Biochemist: What surface does this nanobody cover on its target, a putative pre-16S rRNA nuclease from Gammaproteobacteria?

The target sequence: MSNRPVPQIKPNQTYLGFDFGTKRIGVSIGQTITFTAKPLGNVKAVEGIPNWQTLDDYVQEWQPDGFVVGMPLNMDGSVSEMSQRANKFANRLHGRFGKPSFNQDERLSTRDARDRLENDPRYEQWKKHPVDSLAAVIILEDWFNLHRQEQSD

The starting nanobody, numbered sequentially rather than by an antibody scheme: QVQLQESGGGLVQPGGSLRLSCAASGSTLFINILGWYRQDPGKGRELVALIDYDGFTRYAGSVKGRFTISRDNAKNTVYLEMSSLKPEDTAVYYCNAKALDEDGDYEKFWGQGTQVTVSS

Structural biologist: It covers a patch of helices, strands and loops that mixes aromatic and charged side chains. All structures and effects on binding here are computed, not measured.

Biochemist: What happens with the nanobody mutations Asn32Phe in CDR1 and Asp54Glu in CDR2?

Structural biologist: Predicted binding is greatly reduced. Asn32 originally hydrogen-bonds to the target's Leu40 backbone, and Asp54 to its Trp126. A phenyl ring cannot replace that first bond, though this candidate's placement is too uncertain to read new contacts.

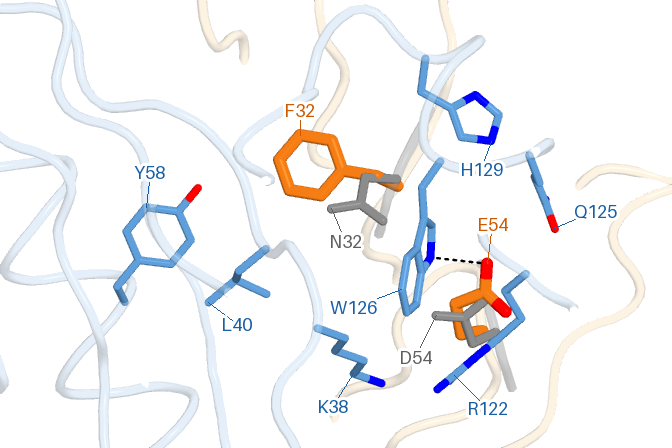
Asn32Phe and Asp54Glu near target Leu40 and Trp126, with old side chains gray, new ones orange and target residues blue. Here and below, any dashes link polar atoms that lie close in one sampled model; the text follows the consensus of the predictions, so the two can differ.

Biochemist: And Leu50Phe in CDR2 with Lys98Ile in CDR3?

Structural biologist: That candidate is less likely to bind, by the model. Leu50 rests against target Glu61 and Trp62, while Lys98 forms a salt bridge with Glu61. Crowding by the larger ring is possible, but no reliable complex emerges, and neither mutation is isolated.

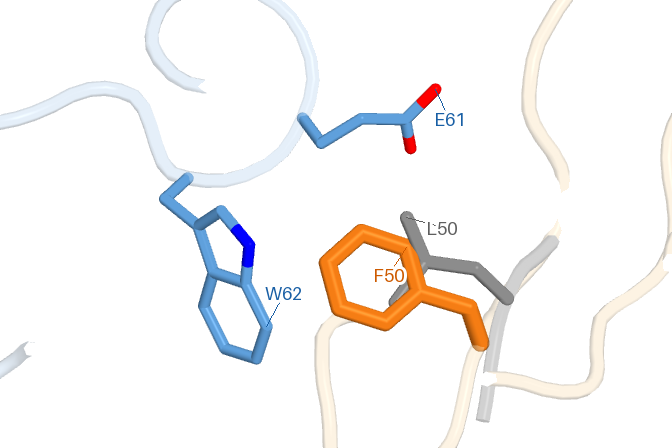
Leu50Phe beside target Glu61 and Trp62.

Biochemist: What about Gly104Asp in CDR3?

Structural biologist: It is predicted to diminish binding sharply. The glycine shares a backbone-to-backbone hydrogen bond with target Asn42. A side chain may disturb that arrangement, and no convincing alternative appears for this candidate.

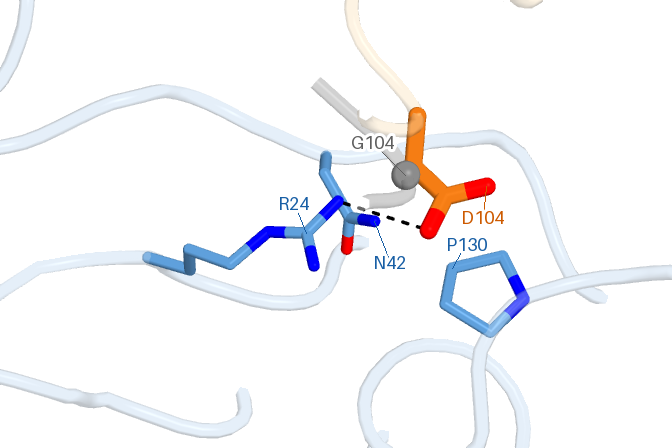
Gly104Asp near target Arg24, Asn42 and Pro130.

Biochemist: Gly104Ser together with Asp105Pro?

Structural biologist: Predicted binding is again much reduced, with no dependable structure. Beside the glycine, Asp105 normally leans on target Lys44. Serine and proline both restrict the backbone more, which could pull this loop out of register.

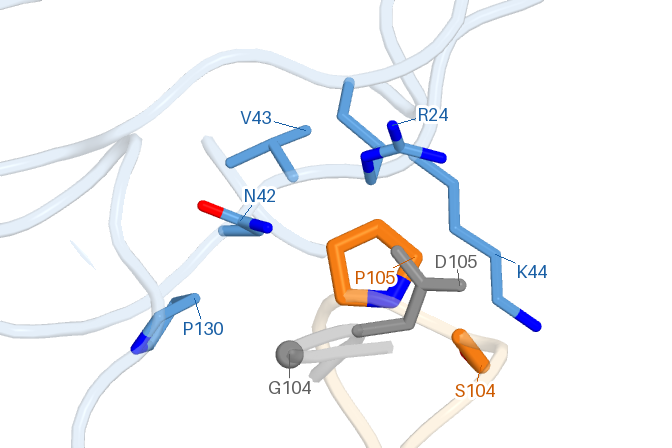
Gly104Ser and Asp105Pro overlaid on the earlier pose, near target Asn42 and Lys44.

Biochemist: How does Asp52Trp in CDR2 fare?

Structural biologist: By the model, it is far less likely to bind. Asp52 pairs with target Lys38. Tryptophan removes the charge and adds considerable bulk; I suspect poor fit, although its position is unresolved.

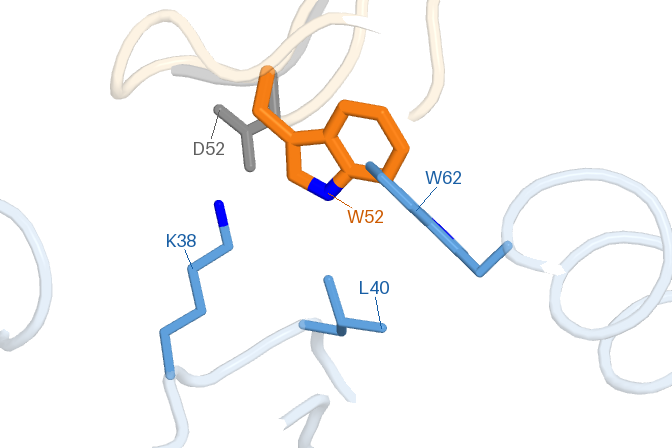
Asp52Trp overlaid on the earlier pose, near target Lys38, Leu40 and Trp62.

Biochemist: And Lys108Thr in CDR3?

Structural biologist: Predicted binding drops steeply. Lys108 makes a salt bridge to Asp57 on a target helix. The new complex is uncertain, but short, neutral threonine cannot supply that charge pair, which probably matters.

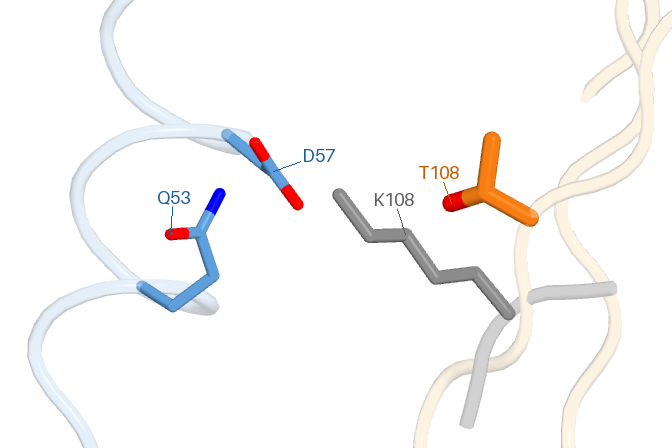
Lys108Thr near target Gln53 and Asp57.

Biochemist: What do Phe56Val and Arg58Trp do in CDR2?

Structural biologist: Together they are predicted to diminish binding severely. Both original residues lie against target Trp62, and Arg58 also touches the target's Gln63 and hydrogen-bonds to its Glu61 backbone. The mutations plausibly dismantle this cluster, though no trustworthy pose shows how.

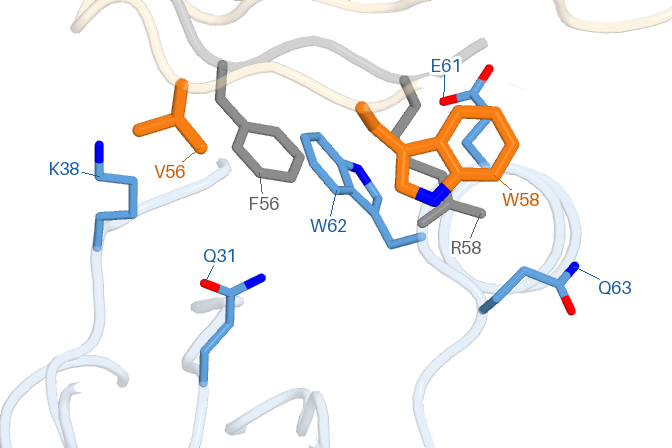
Phe56Val and Arg58Trp around target Glu61, Trp62 and Gln63.

Biochemist: What about Asp54Glu alone?

Structural biologist: Predicted binding is reduced, and the placement is unclear. An extra methylene may misalign the hydrogen bond to target Trp126. The loss is smaller than when Asn32Phe accompanies it, suggesting that mutation does its own harm.

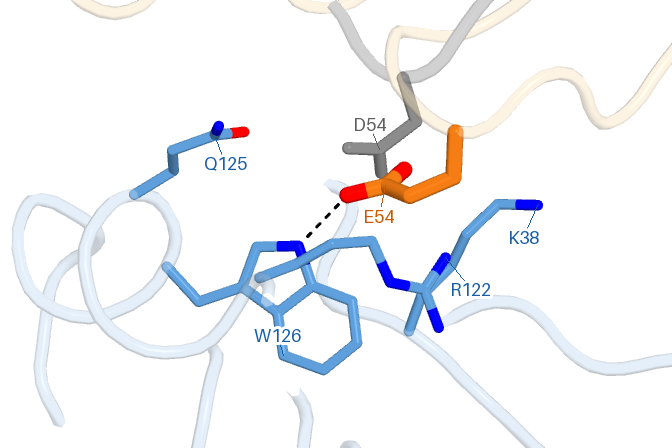
Asp54Glu near target Lys38, Arg122 and Trp126.

Biochemist: And Asp54Lys with Gly104Leu?

Structural biologist: The model makes this candidate much less likely to bind and cannot place it reliably. The hydrogen bonds to target Trp126 and Asn42 are both at stake, and lysine might be repelled by the target's nearby Lys38 and Arg122.

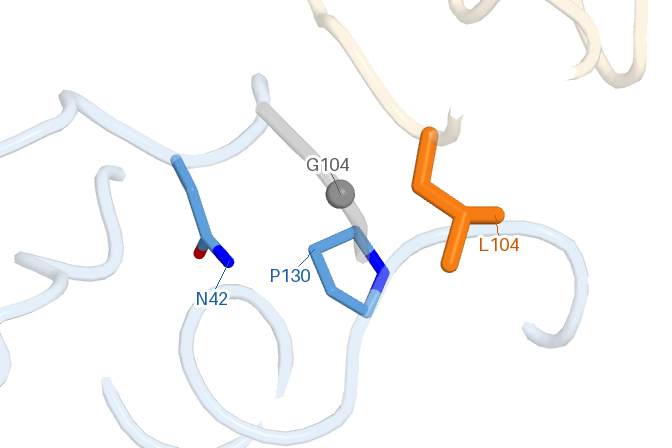
Gly104Leu overlaid on the earlier pose, near target Asn42 and Pro130.

Biochemist: And Asp54Phe with Gly104Asp?

Structural biologist: Predicted binding is improved, and this replaces the starting design as the running best. The pose shifts. Phe54 trades the hydrogen bond for packing against target Lys38, Pro39, Gln125, Trp126 and His129. CDR3 gives up its backbone bonds to target Asn42, while Asp104 forms a salt bridge with target Arg24. Since Gly104Asp alone is unfavorable, phenylalanine appears to make the difference, perhaps by supporting a pose where that aspartate has a partner.

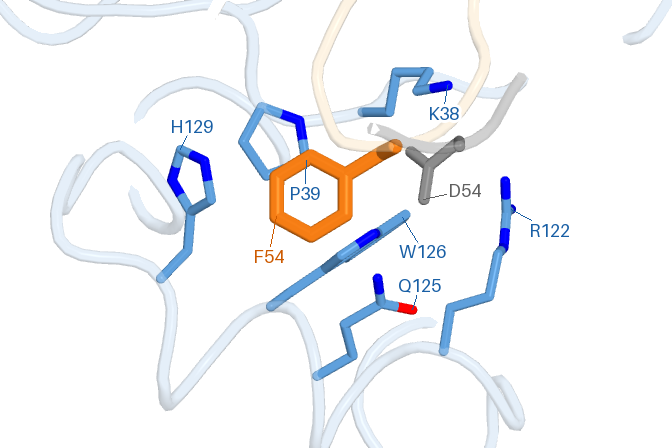
Asp54Phe among target Lys38, Pro39, Trp126 and His129.

Biochemist: On that background, what does Gly55Asp in CDR2 do?

Structural biologist: It is predicted to boost binding greatly and joins the running best. Glycine has no consistent partner, whereas aspartate reaches target Arg122. The binder's Tyr53 also settles against Arg122 and target Trp126. The new salt bridge and packing apparently outweigh losing the bridge between binder Asp52 and target Lys38.

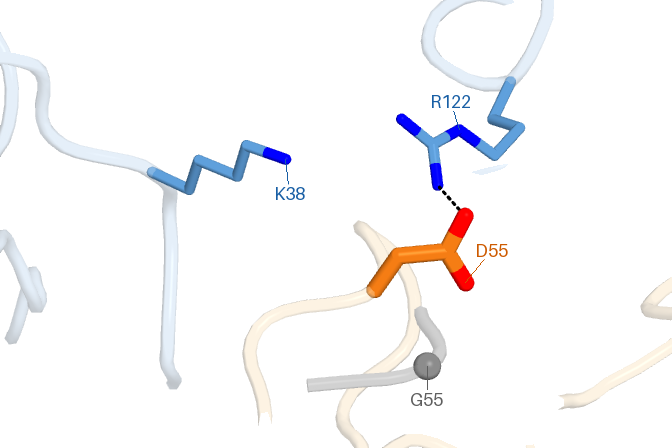
Gly55Asp near target Lys38 and Arg122.

Biochemist: How about Phe30Met in CDR1?

Structural biologist: That candidate is less likely to bind, by the model. Phe30 lies against target Trp126 and His129, while methionine touches the target's Pro130 instead. A flat ring probably suits those aromatic neighbors better than a flexible chain.

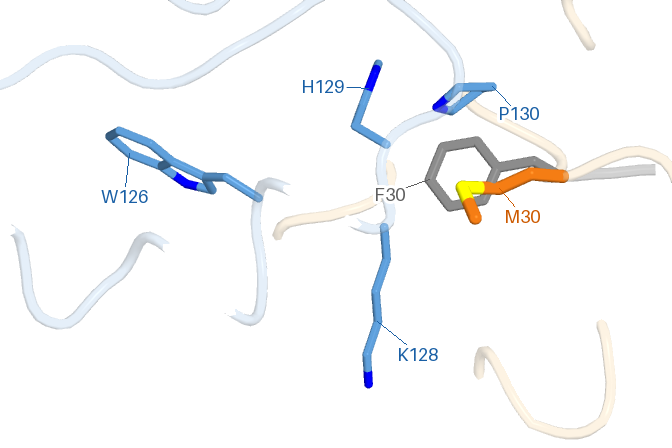
Phe30Met near target Trp126, His129 and Pro130.

Biochemist: And Phe54Gln?

Structural biologist: Predicted binding is heavily reduced, leaving no credible pose. In the running best, Phe54 nestles among target residues including Lys38, Pro39, Arg122, Tyr123 and Trp126. Polar glutamine presumably cannot replace its broad hydrophobic face.

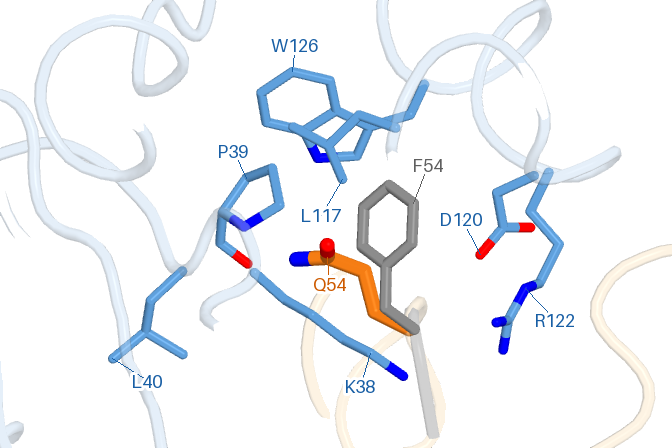
Phe54Gln overlaid on the earlier pose, near target Pro39, Arg122 and Trp126.

Biochemist: What does Ile51Met in CDR2 do?

Structural biologist: It is predicted to diminish binding greatly. Isoleucine only grazes target Trp62, and methionine makes no lasting contact. The binder's Phe30 and Tyr53 leave target Trp126 for other partners, but the contacts don't explain so large a loss.

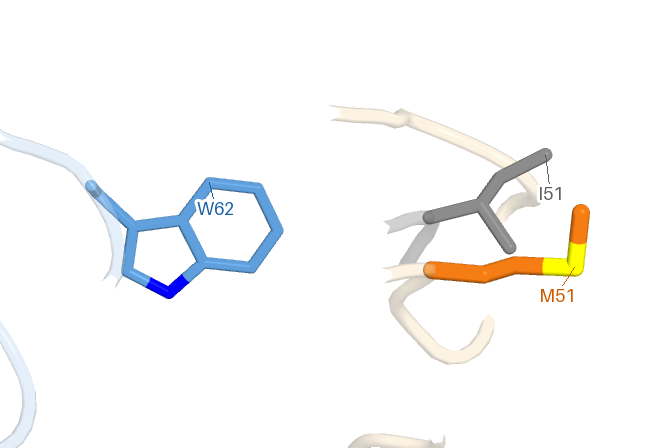
Ile51Met near target Trp62.

Biochemist: Ile51Asp together with Arg58Trp?

Structural biologist: This candidate is far less likely to bind, by the model, and its orientation is uncertain. Tryptophan probably forfeits arginine's hydrogen bond to the target's Glu61 backbone, while a charge replacing Ile51 could unsettle the nanobody's own packing. Either might be responsible.

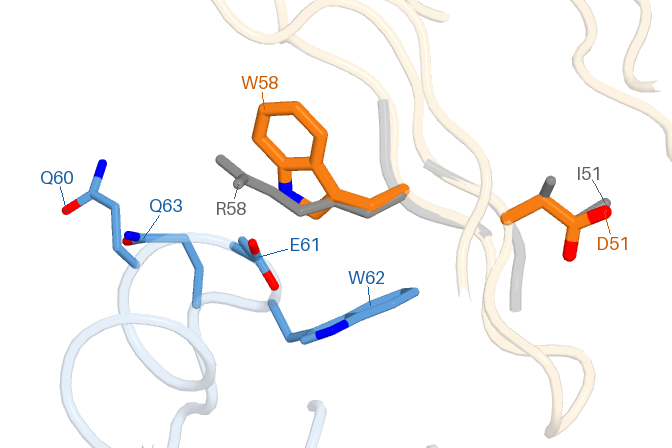
Ile51Asp and Arg58Trp overlaid on the earlier pose, near target Glu61, Trp62 and Gln63.

Biochemist: What about Asp52Asn with Lys98Ala?

Structural biologist: Predicted binding is improved, so both enter the running best. Asn52 keeps aspartate's contact with target Trp62 and adds hydrogen bonds to the target backbone at Pro39 and Leu40; an amide can donate hydrogen bonds where a carboxylate cannot. Ala98 loses the salt bridge to target Glu61. The new bonds may compensate, but the two contributions cannot be separated.

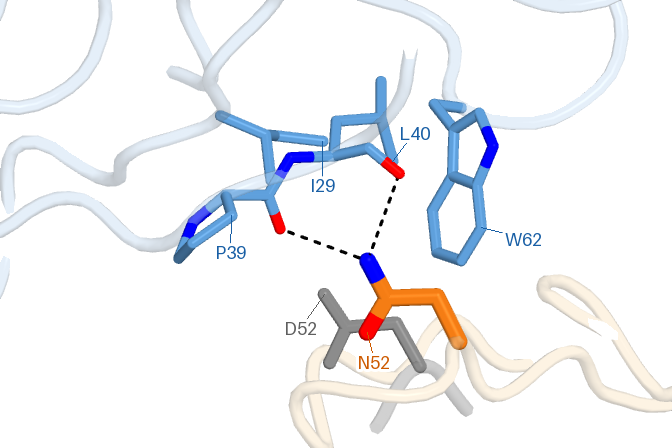
Asp52Asn near target Pro39, Leu40 and Trp62.

Biochemist: And Phe54Leu with Tyr106Ile in CDR3?

Structural biologist: The pair is predicted to diminish binding sharply. Phe54 now contacts target Pro39, Trp126 and Val131, while Tyr106 lies against target Thr54 and Tyr58, hydrogen-bonding to the latter. Smaller aliphatic side chains probably cover both patches poorly, though no reliable structure confirms it.

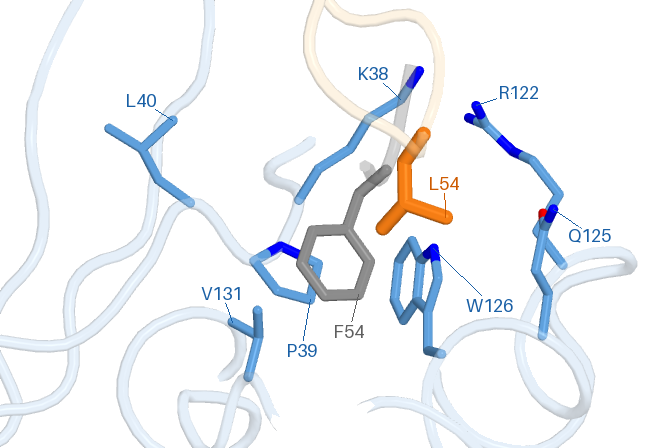
Phe54Leu near target Pro39, Trp126 and Val131.

Biochemist: Which design comes out best overall?

Structural biologist: The one carrying Asp52Asn, Asp54Phe, Gly55Asp, Lys98Ala and Gly104Asp. Its predicted binding is greatly improved over the start, and its interface is modelled with confidence.

Its sequence: QVQLQESGGGLVQPGGSLRLSCAASGSTLFINILGWYRQDPGKGRELVALINYFDFTRYAGSVKGRFTISRDNAKNTVYLEMSSLKPEDTAVYYCNAAALDEDDDYEKFWGQGTQVTVSS

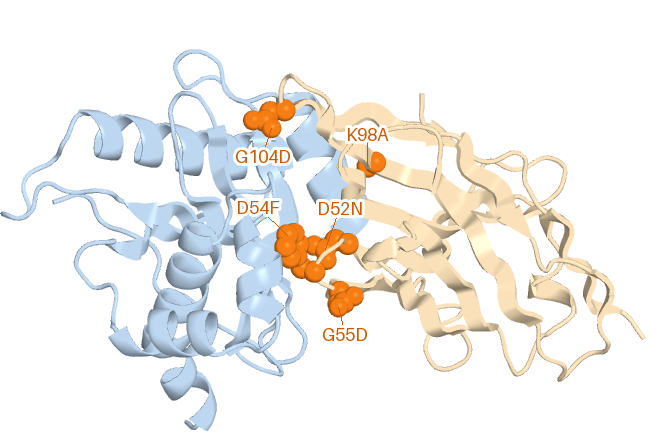
The final complex, target pale blue and binder pale orange, with side chains that differ from the start as orange spheres.

Biochemist: So what does this target want from a binder?

Structural biologist: The predictions favor aromatic packing: binder Phe54 against target Pro39 and Trp126, binder Phe30 against target His129, and probably binder Tyr106 against target Tyr58. The target's Trp62 stays surrounded by the binder's Ile33, Leu50, Phe56 and Arg58.

They also favor complementary charges, with binder Asp55 and Asp104 facing target Arg122 and Arg24, and binder Lys108 facing target Asp57 and Glu61. Small amides at binder positions 32 and 52 suit the target backbone around Leu40.

They disfavor bulk at those two positions, replacing the binder's contacting rings, losing Lys108 and changing Ile51, despite its slight contact. Context matters too: Asp104 is accommodated only in designs that also carry Phe54.